Student: The target is a TetR family transcriptional regulator: MKQRSKAGHRTPIREQQRLDPSEREAIIAREAVTFFAEYGFEGQTRELAKRLRITQPLLYRYFPSKEALIERVYQDVFVERWKPSWEKIITDRSVPLKARLVRFYREYAAVILTYEWIRLFMFAGLKDLGLNARYLKMLRERAFEKVVEEIRVEYGRPSTGELPVTDLEIEMVWGLHAAIFYLGVRQFIYSMPLETDVNSIIDAKIATFLNGFRSVLPAKG

The starting design is a 67-residue minibinder: SSEIVRQALDPDSDLSNEEAEEALREFIEDNDDDDDDDDDDREDDRNLLRILVERKREERRRRRRRQ

Structure prediction before any mutation:
């Protein structure tokens, strides 16, 4: 009789039922993202534990302070969703500049134009947690300064290593980012549905941006 | 330690929300019948997995409301 071998599909289930520490931490962190997006960073961690239906000792074992939990949320939402390939897309001169920027900004917009991303960014700014400044510094260094460099090269202007990025150049790139970011604010803060496809909007904004950028470039050497 | 848990947590996974919900429920059910342990860690793990299922269900409901 082989019923015990079929019932032996009940392998050591205790071992399978236990989550690895990294899995527990990730589930908690995922719920924290949703939780803080709904309630802001003033939301209390004991309420998070209640939502997860876990003990406070378990929550504390992985996140011994609210600041640790907020830092993990920052890493998961703002840092880890950045794709290193975007820096390569911006700088790949085998592809026409407009096409590079359209691809980058479409992919970037797909990441940031979400309920959670927009609300967390706004809550972080209102609480003055320093998270927005950290993110925006990274964004400037990894993307915006490269965008300026590639525009200068396209138009035969001095490299940013020869002549540092000017205040006006960087403000134009901030303006483009602001216009894209505001699509998220309209959708997820003001509850205003967009009537036009996001990618069509991005394409038009990139075209306008590049046509206007010539007016702020430094003179040819 | 399960591949389905890892895939359910990965935002870039090819696994749809419906597929993830079904697989997680099956994972929970396969492990639940032998659990006569009153260990808090084990109950906490089941509760974490149930929250993950509910997140996948909510993501599916949001997708349907857009229709």
């Amino acid at each position: 009789m082989k019923q015990r071998s079929k019932a032996g599909h009940r392998t050591p289930i205790r071992e399978q039922q236990r989550l690895d520490p990294s899995e527990r931490e990730a589930i908690i962190a995922r719920e924290a993202v949703t939780f803080f997006a709904e309630y802001g960073f003033e939301g209390q961690t004991r309420e998070l534990a209640k939502r997860l239906r876990i003990t406070q000792p378990l929550l504390y074992r992985y996140f011994p302070s609210k600041e640790a939990l907020i830092e993990r949320v920052y890493q998961d939402v703002f840092v880890e969703r950045w794709k290193p390939s975007w820096e390569k897309i911006i700088t790949d001169r085998s592809v026409p500049l407009k096409a590079r920027l359209v691809r980058f900004y479409r992919e970037y917009a797909a990441v940031i134009l979400t309920y959670e991303w927009i609300r967390l960014f706004m809550f972080a700014g209102l609480k003055d947690l320093g998270l927005n400044a950290r993110y925006l510094k990274m964004l400037r260094e990894r993307a915006f300064e490269k965008v300026v460099e590639e525009i200068r090269v396209e138009y035969g202007r001095p490299s940013t290593g020869e002549l540092p990025v000017t205040d006006l150049e960087i403000e134009m790139v901030w303006g483009l980012h602001a216009a894209i970011f505001y699509l998220g604010v309209r959708q997820f803060i003001y509850s205003m549905p967009l009537e036009t496809d996001v990618n069509s909007i991005i394409d038009a904004k990139i075209a306008t941006f590049l046509n206007g950028f010539r007016s702020v470039l430094p003179a040819k050497g | 330690s399960s591949e389905i848990v890892r895939q359910a947590l990965d935002p870039d996974s090819d696994l749809s929300n419906e597929e993830a919900e079904e697989a997680l429920r099956e994972f929970i059910e396969d492990n639940d019948d032998d659990d006569d342990d009153d260990d808090d860690d084990r109950e906490d793990d089941r509760n974490l997995l149930r929250i993950l299922v509910e997140r996948k269900r909510e993501e599916r409901r949001r997708r349907r409301r857009r229709q």

Where do they meet?

Tutor: All structures and binding effects here are predicted, not measured. The site is a hydrophobic patch, including target Leu19, Ile27, Leu52 and Ile54, bordered by arginines. The binder's third helix lays Leu48, Ile51 and Leu52 across it, while its Asp45 pairs with target Arg24. The first helix adds Val5 and Leu9.

Student: Take binder Asp35 to Tyr and Glu59 to Asp. Asp35, in a loop, grazes target Gln17, and Glu59 forms a salt bridge with target Arg30.

Tutor: Computed binding goes up, making this the current lead. The binder shifts: Tyr35 brushes target Arg18, Asp59 keeps the bridge, and Arg55 settles against target Arg30 and Thr34. That added packing may explain the gain.

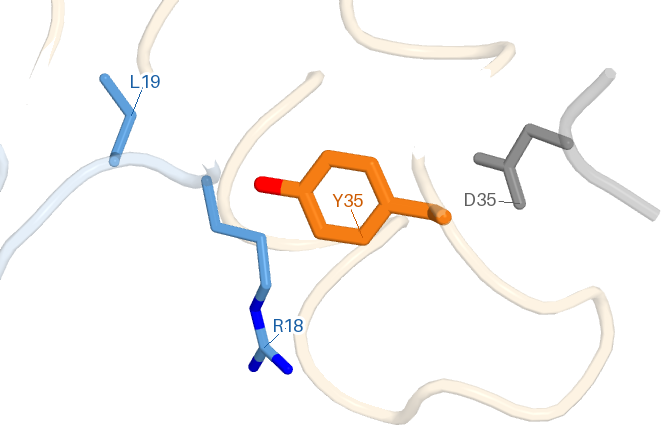
Asp35 to Tyr near target Arg18 and Leu19, old binder overlaid on the new pose, with the old side chain gray, the new orange and target residues blue. In every panel, a dashed line is a polar contact in that particular model; a bond that most other predictions lack is treated as absent in the text.

Student: What about Leu15 to Ile, Asp44 to Gln, Ile51 to Val and Arg66 to Ala? Asp44 touches target Leu58, and Ile51 meets target Glu31 and Leu52. The others lack stable contacts.

Tutor: Predicted binding is improved, and all four carry forward. In a shifted pose, Val51 keeps those partners, while Gln44 adds target Ile54 and hydrogen bonds to Thr55. Glutamine's longer reach plausibly contributes.

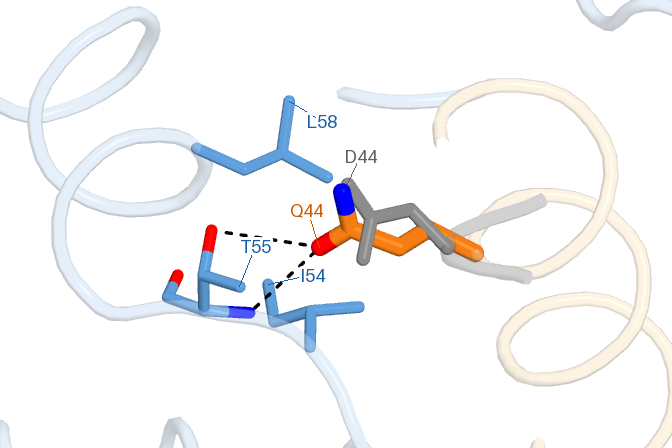
Asp44 to Gln beside target Ile54, Thr55 and Leu58.

Student: And Asp34 to Leu alone? This second-helix aspartate has no regular target partner.

Tutor: It is expected to help and joins the current lead. The pose adjusts, with Leu34 against target Gln17 and Arg18. Long polar side chains have carbon stems, which probably suit leucine.

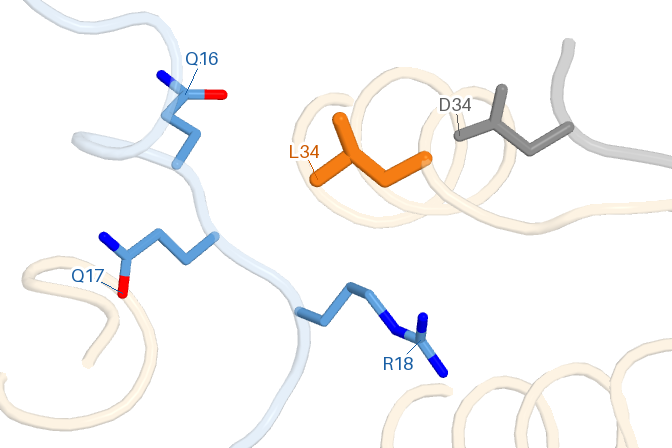
Asp34 to Leu near target Gln16, Gln17 and Arg18, old binder overlaid on the new pose.

Student: Consider Leu9 to Asn and Gln44 to Leu. Leu9 covers target Ala26, Ile27 and Arg30, while Gln44 now rests on target Leu58.

Tutor: Predicted binding is essentially unchanged, so the current lead stays. Asn9 hydrogen bonds to the backbone of target Ala26, and Leu44 meets target Arg24 and Tyr62, but binder Asp59 loses its bridge. Gains and losses may cancel.

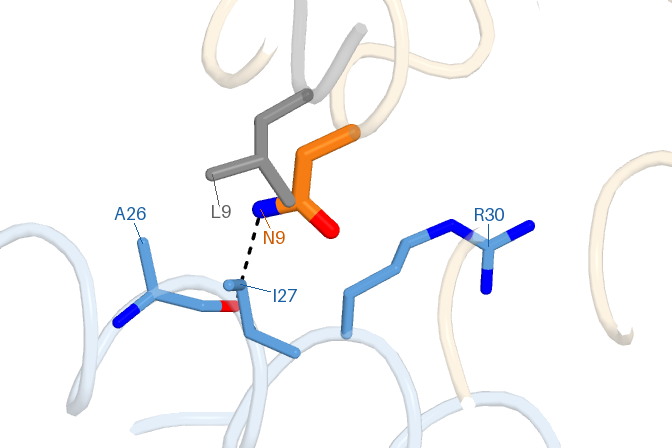
Leu9 to Asn beside target Ala26, Ile27 and Arg30.

Student: How about Val5 to Tyr and Phe27 to Asn? Val5 sits against target Leu19, Glu23 and Ile27, and Phe27 against target Gln16.

Tutor: Computed binding goes down sharply. No reliable pose emerges, so new contacts are unknown. Tyrosine may be too bulky for valine's space, though losing Phe27 could also matter.

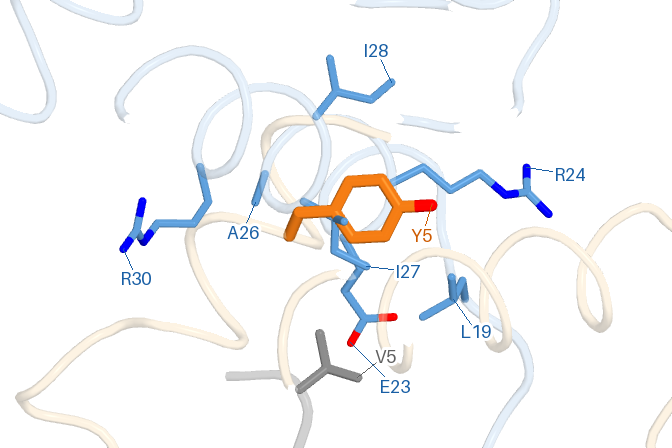
Val5 to Tyr, overlaid on the earlier pose near target Leu19, Glu23 and Ile27.

Student: Suppose the same Val5 goes to Phe, with Val51 to Pro, where valine touches target Glu31 and Leu52.

Tutor: This is expected to be a much weaker binder, and its placement is uncertain. Crowding at position 5 is again plausible, but proline also lacks the backbone hydrogen a helix needs.

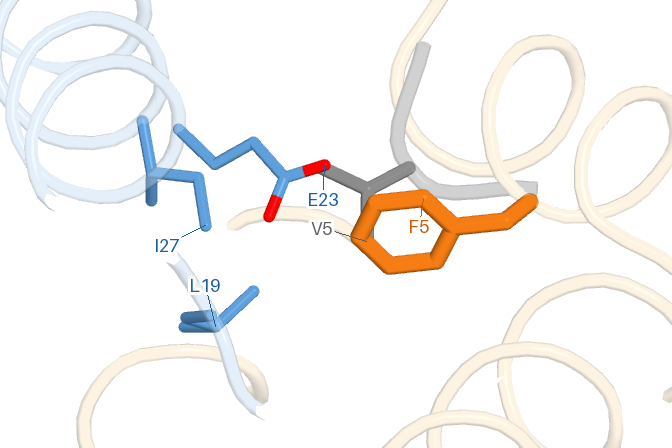
Val5 to Phe, overlaid on the earlier pose near target Leu19, Glu23 and Ile27.

Student: What of Ser1 to Tyr and Gln44 to Asn? Ser1 skims target Gln17, Asp20 and Glu23, and Gln44 contacts target Leu58.

Tutor: Predicted binding is reduced. Tyr1 lies against target Ser22, Glu23 and Ala26, and Asn44 retains Leu58, but binder Val5 leaves target Ile27. The new terminal contacts may come at the cost of better packing.

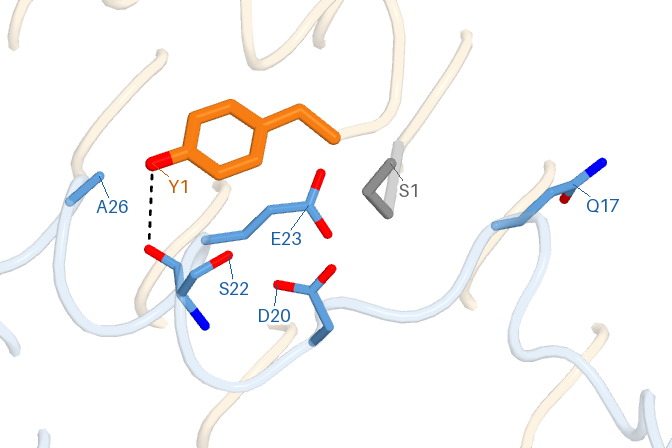
Ser1 to Tyr near target Ser22, Glu23 and Ala26.

Student: Next come Leu9 to Phe, Tyr35 to Phe and Asp39 to Asn. Leu9 meets target Ala26, Ile27 and Arg30. Tyr35 leans on target Arg18, which Asp39 bridges.

Tutor: Together they are expected to hurt badly, leaving no dependable pose. Added bulk, a missing hydroxyl or the lost negative charge could each be responsible.

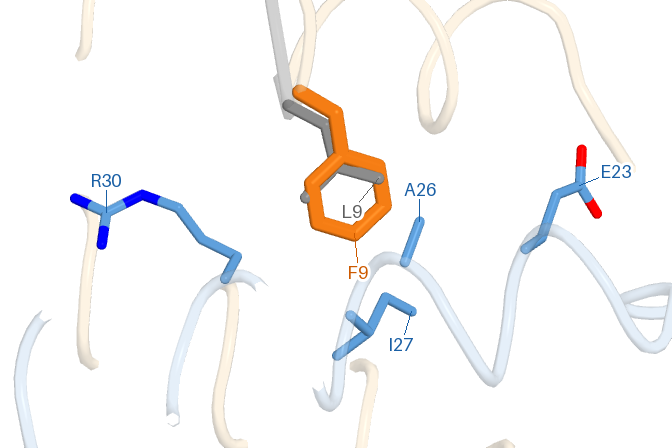
Leu9 to Phe, overlaid on the earlier pose near target Ala26, Ile27 and Arg30.

Student: And Asp30 to Asn, Gln44 to Trp, Leu48 to Asp and Arg55 to Gln? Asp30 grazes target Lys2 and Gln16, and Gln44 touches target Leu58. Leu48 nestles among target Arg24, Ile27 and Ile54, while Arg55 bridges target Glu31.

Tutor: Computed binding goes down steeply, and the binder cannot be placed with confidence. Burying aspartate's charge in the hydrophobic patch is a likely cause, though four simultaneous mutations leave that open.

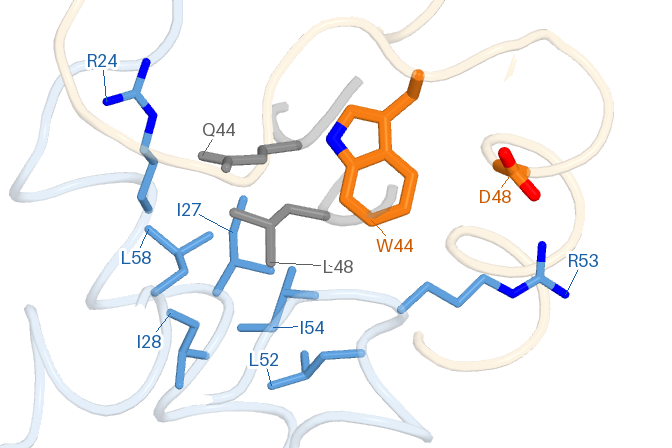
Leu48 to Asp and Gln44 to Trp, overlaid on the earlier pose near target Ile27, Ile54 and Leu58.

Student: Take Ser2 to Thr, Asp12 to Ala, Asp41 to Thr and Gln44 to Arg. Ser2's backbone bonds to target Glu23, Asp12 brushes target Lys83, Asp41 bridges target Arg18 and Arg24, and Gln44 meets target Leu58.

Tutor: The result is expected to be a weaker binder. Thr2 gains contacts and Ala12 has none, while Thr41 loses the bridges and Arg44 approaches target Arg24 and Arg61. Removing acid and adding base probably suits this positive surface poorly.

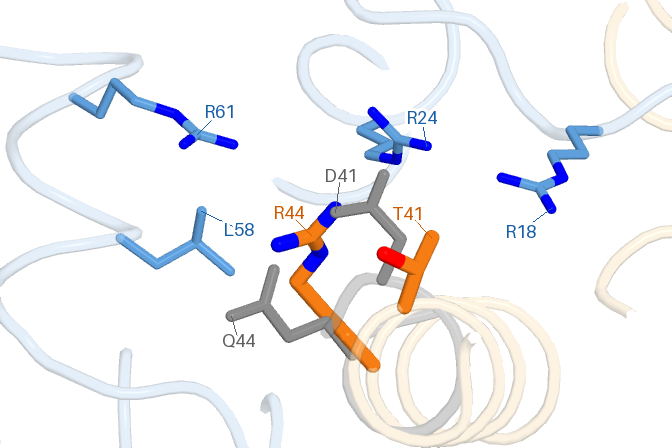
Gln44 to Arg and Asp41 to Thr near target Arg18, Arg24, Leu58 and Arg61.

Student: What about Ala20 to Leu and Arg65 to Ala, in the second and third helices? Neither consistently touches the target.

Tutor: Computed binding goes up, and both are kept. They remain out of contact. Elsewhere, Gln44 regains target Ile54 and the Thr55 backbone, while binder Leu9 loses some packing. The contacts offer no clear explanation.

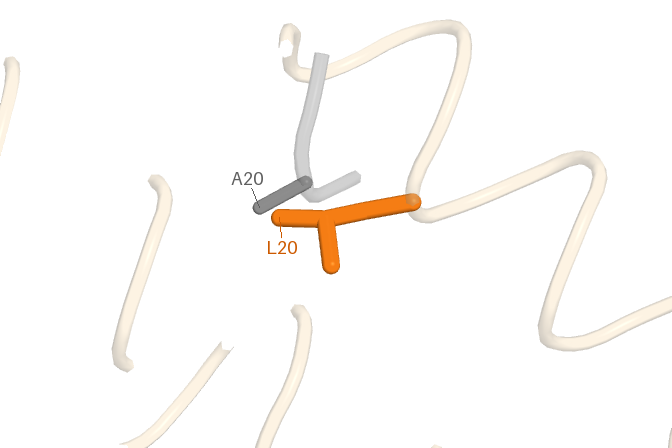
Ala20 to Leu, with no target residue close enough to draw.

Student: And Asp37 to Gly, at a loop position without a target partner?

Tutor: Predicted binding is about the same, so Asp37 stays. Glycine finds no partner either, suggesting this side chain matters little.

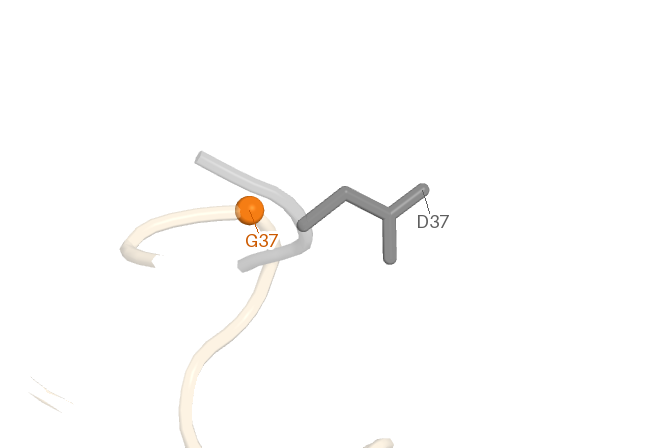
Asp37 to Gly, with no target residue nearby.

Student: How do Ile15 to Glu and Tyr35 to Phe fare? Ile15 has no lasting contact, and Tyr35 lies against target Arg18.

Tutor: Predicted binding is greatly reduced. The binder shifts, neither new residue engages the target, and Asp39 loses its bridge to target Arg18. Tyrosine's hydroxyl may help position the loop, but Glu15 could share the blame.

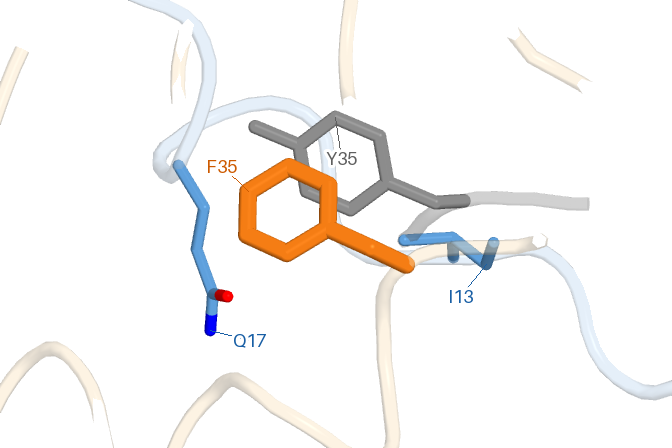
Tyr35 to Phe with target Ile13 and Gln17, old binder overlaid on the new pose.

Student: Consider Glu26 to Arg, Asn31 to Val and Arg57 to Met. Only Asn31 has a partner, hydrogen bonding to the backbone of target Gln17.

Tutor: This is expected to be a stronger binder and becomes the current lead. Arg26 just reaches target Ile13, while Val31 and Met57 make no regular contact. The benefit may be indirect: Tyr35 now bonds to the backbone of target Leu19, and Asp41 bridges target Arg61.

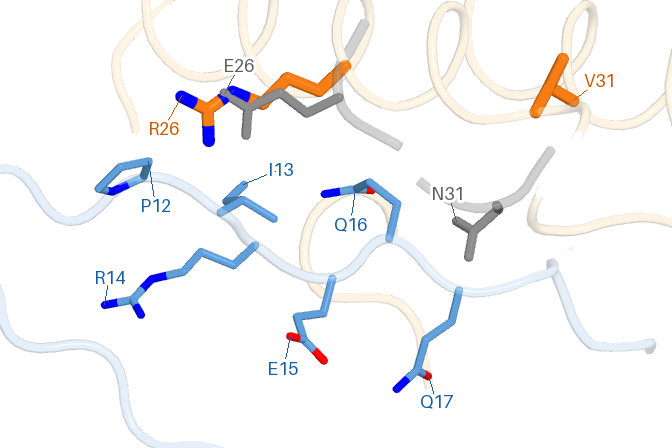
Glu26 to Arg and Asn31 to Val beside target Pro12 through Gln17.

Student: What of Ser1 to Thr, Leu9 to Met, Asp41 to Tyr and Gln44 to Leu? Ser1 skims the surface, Leu9 meets target Ala26 and Arg30, Asp41 bridges target arginines, and Gln44 bonds to target Thr55.

Tutor: Computed binding holds roughly level, and none is adopted. Those bridges and hydrogen bonds vanish, but Thr1 rests on target Glu23, Met9 adds target Ile27, and Tyr41 and Leu44 retain packing, which perhaps compensates.

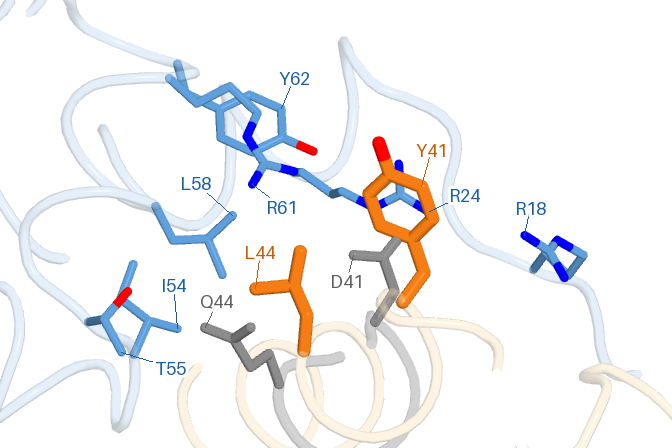
Gln44 to Leu and Asp41 to Tyr near target Arg24, Ile54, Thr55 and Leu58.

Student: And Ser1 to His with Asp45 to Tyr? Ser1 has only glancing contacts, whereas Asp45 touches target Leu19 and bridges Arg24.

Tutor: The pair is expected to hurt. His1 stays peripheral, and Tyr45 replaces the bridge with a hydrogen bond. The pose moves and the binder's first helix loses contacts, possibly to accommodate the ring.

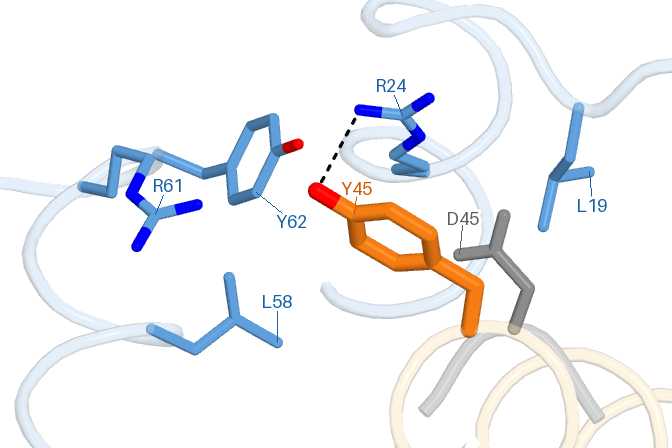
Asp45 to Tyr near target Leu19, Arg24 and Leu58.

Student: What about Arg60 to Asn, a third-helix position with no stable contact?

Tutor: Predicted binding is effectively unchanged, and the current lead stands. Asn60 also stays off the target, which probably explains it.

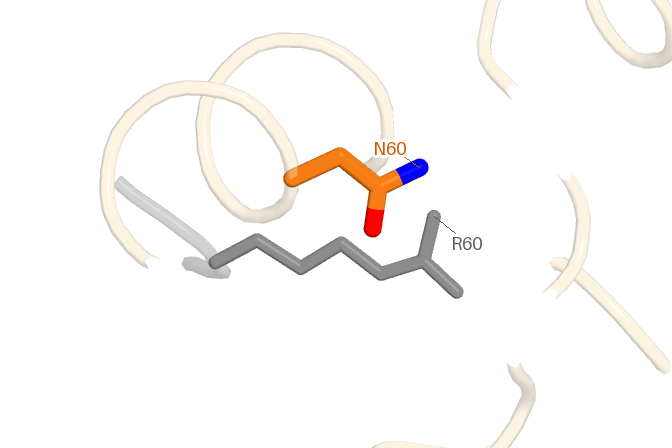
Arg60 to Asn, with no target residue in range.

Student: Which design comes out best overall?

Tutor: The one that added Arg26, Val31 and Met57, with predicted binding far above the start: SSEIVRQALDPDSDISNEELEEALRRFIEDVDDLYDDDDDDREQDRNLLRVLVERKMEDRRRRRAAQ

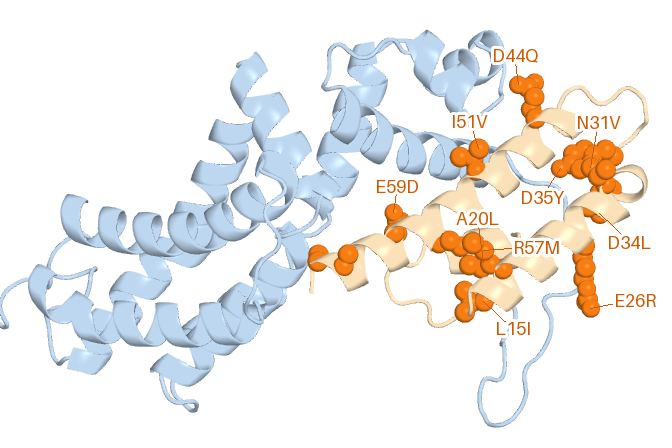
The final complex, with the target pale blue, the binder pale orange and side chains differing from the start as orange spheres.

Student: So what does this target want from a binder?

Tutor: The predictions favor aliphatic residues at binder positions 5, 48, 51 and 52, over the patch around target Ile27 and Leu52. Leu34, beside target Gln16 and Gln17, is the only gain traced to a single mutation. Around these, the favored design sets Asp39, Asp41, Asp45 and Asp59 against target arginines, with hydrogen bonds from Tyr35 and Gln44. In combination, binder position 44 also tolerates leucine, 41 tyrosine, and 9 asparagine or methionine.

The warnings come from combined mutations, so they are less certain. The predictions favor avoiding aromatic rings at binder positions 5, 9 and 45, phenylalanine at 35, arginine at 44, proline in the third helix, and an acid in place of Leu48.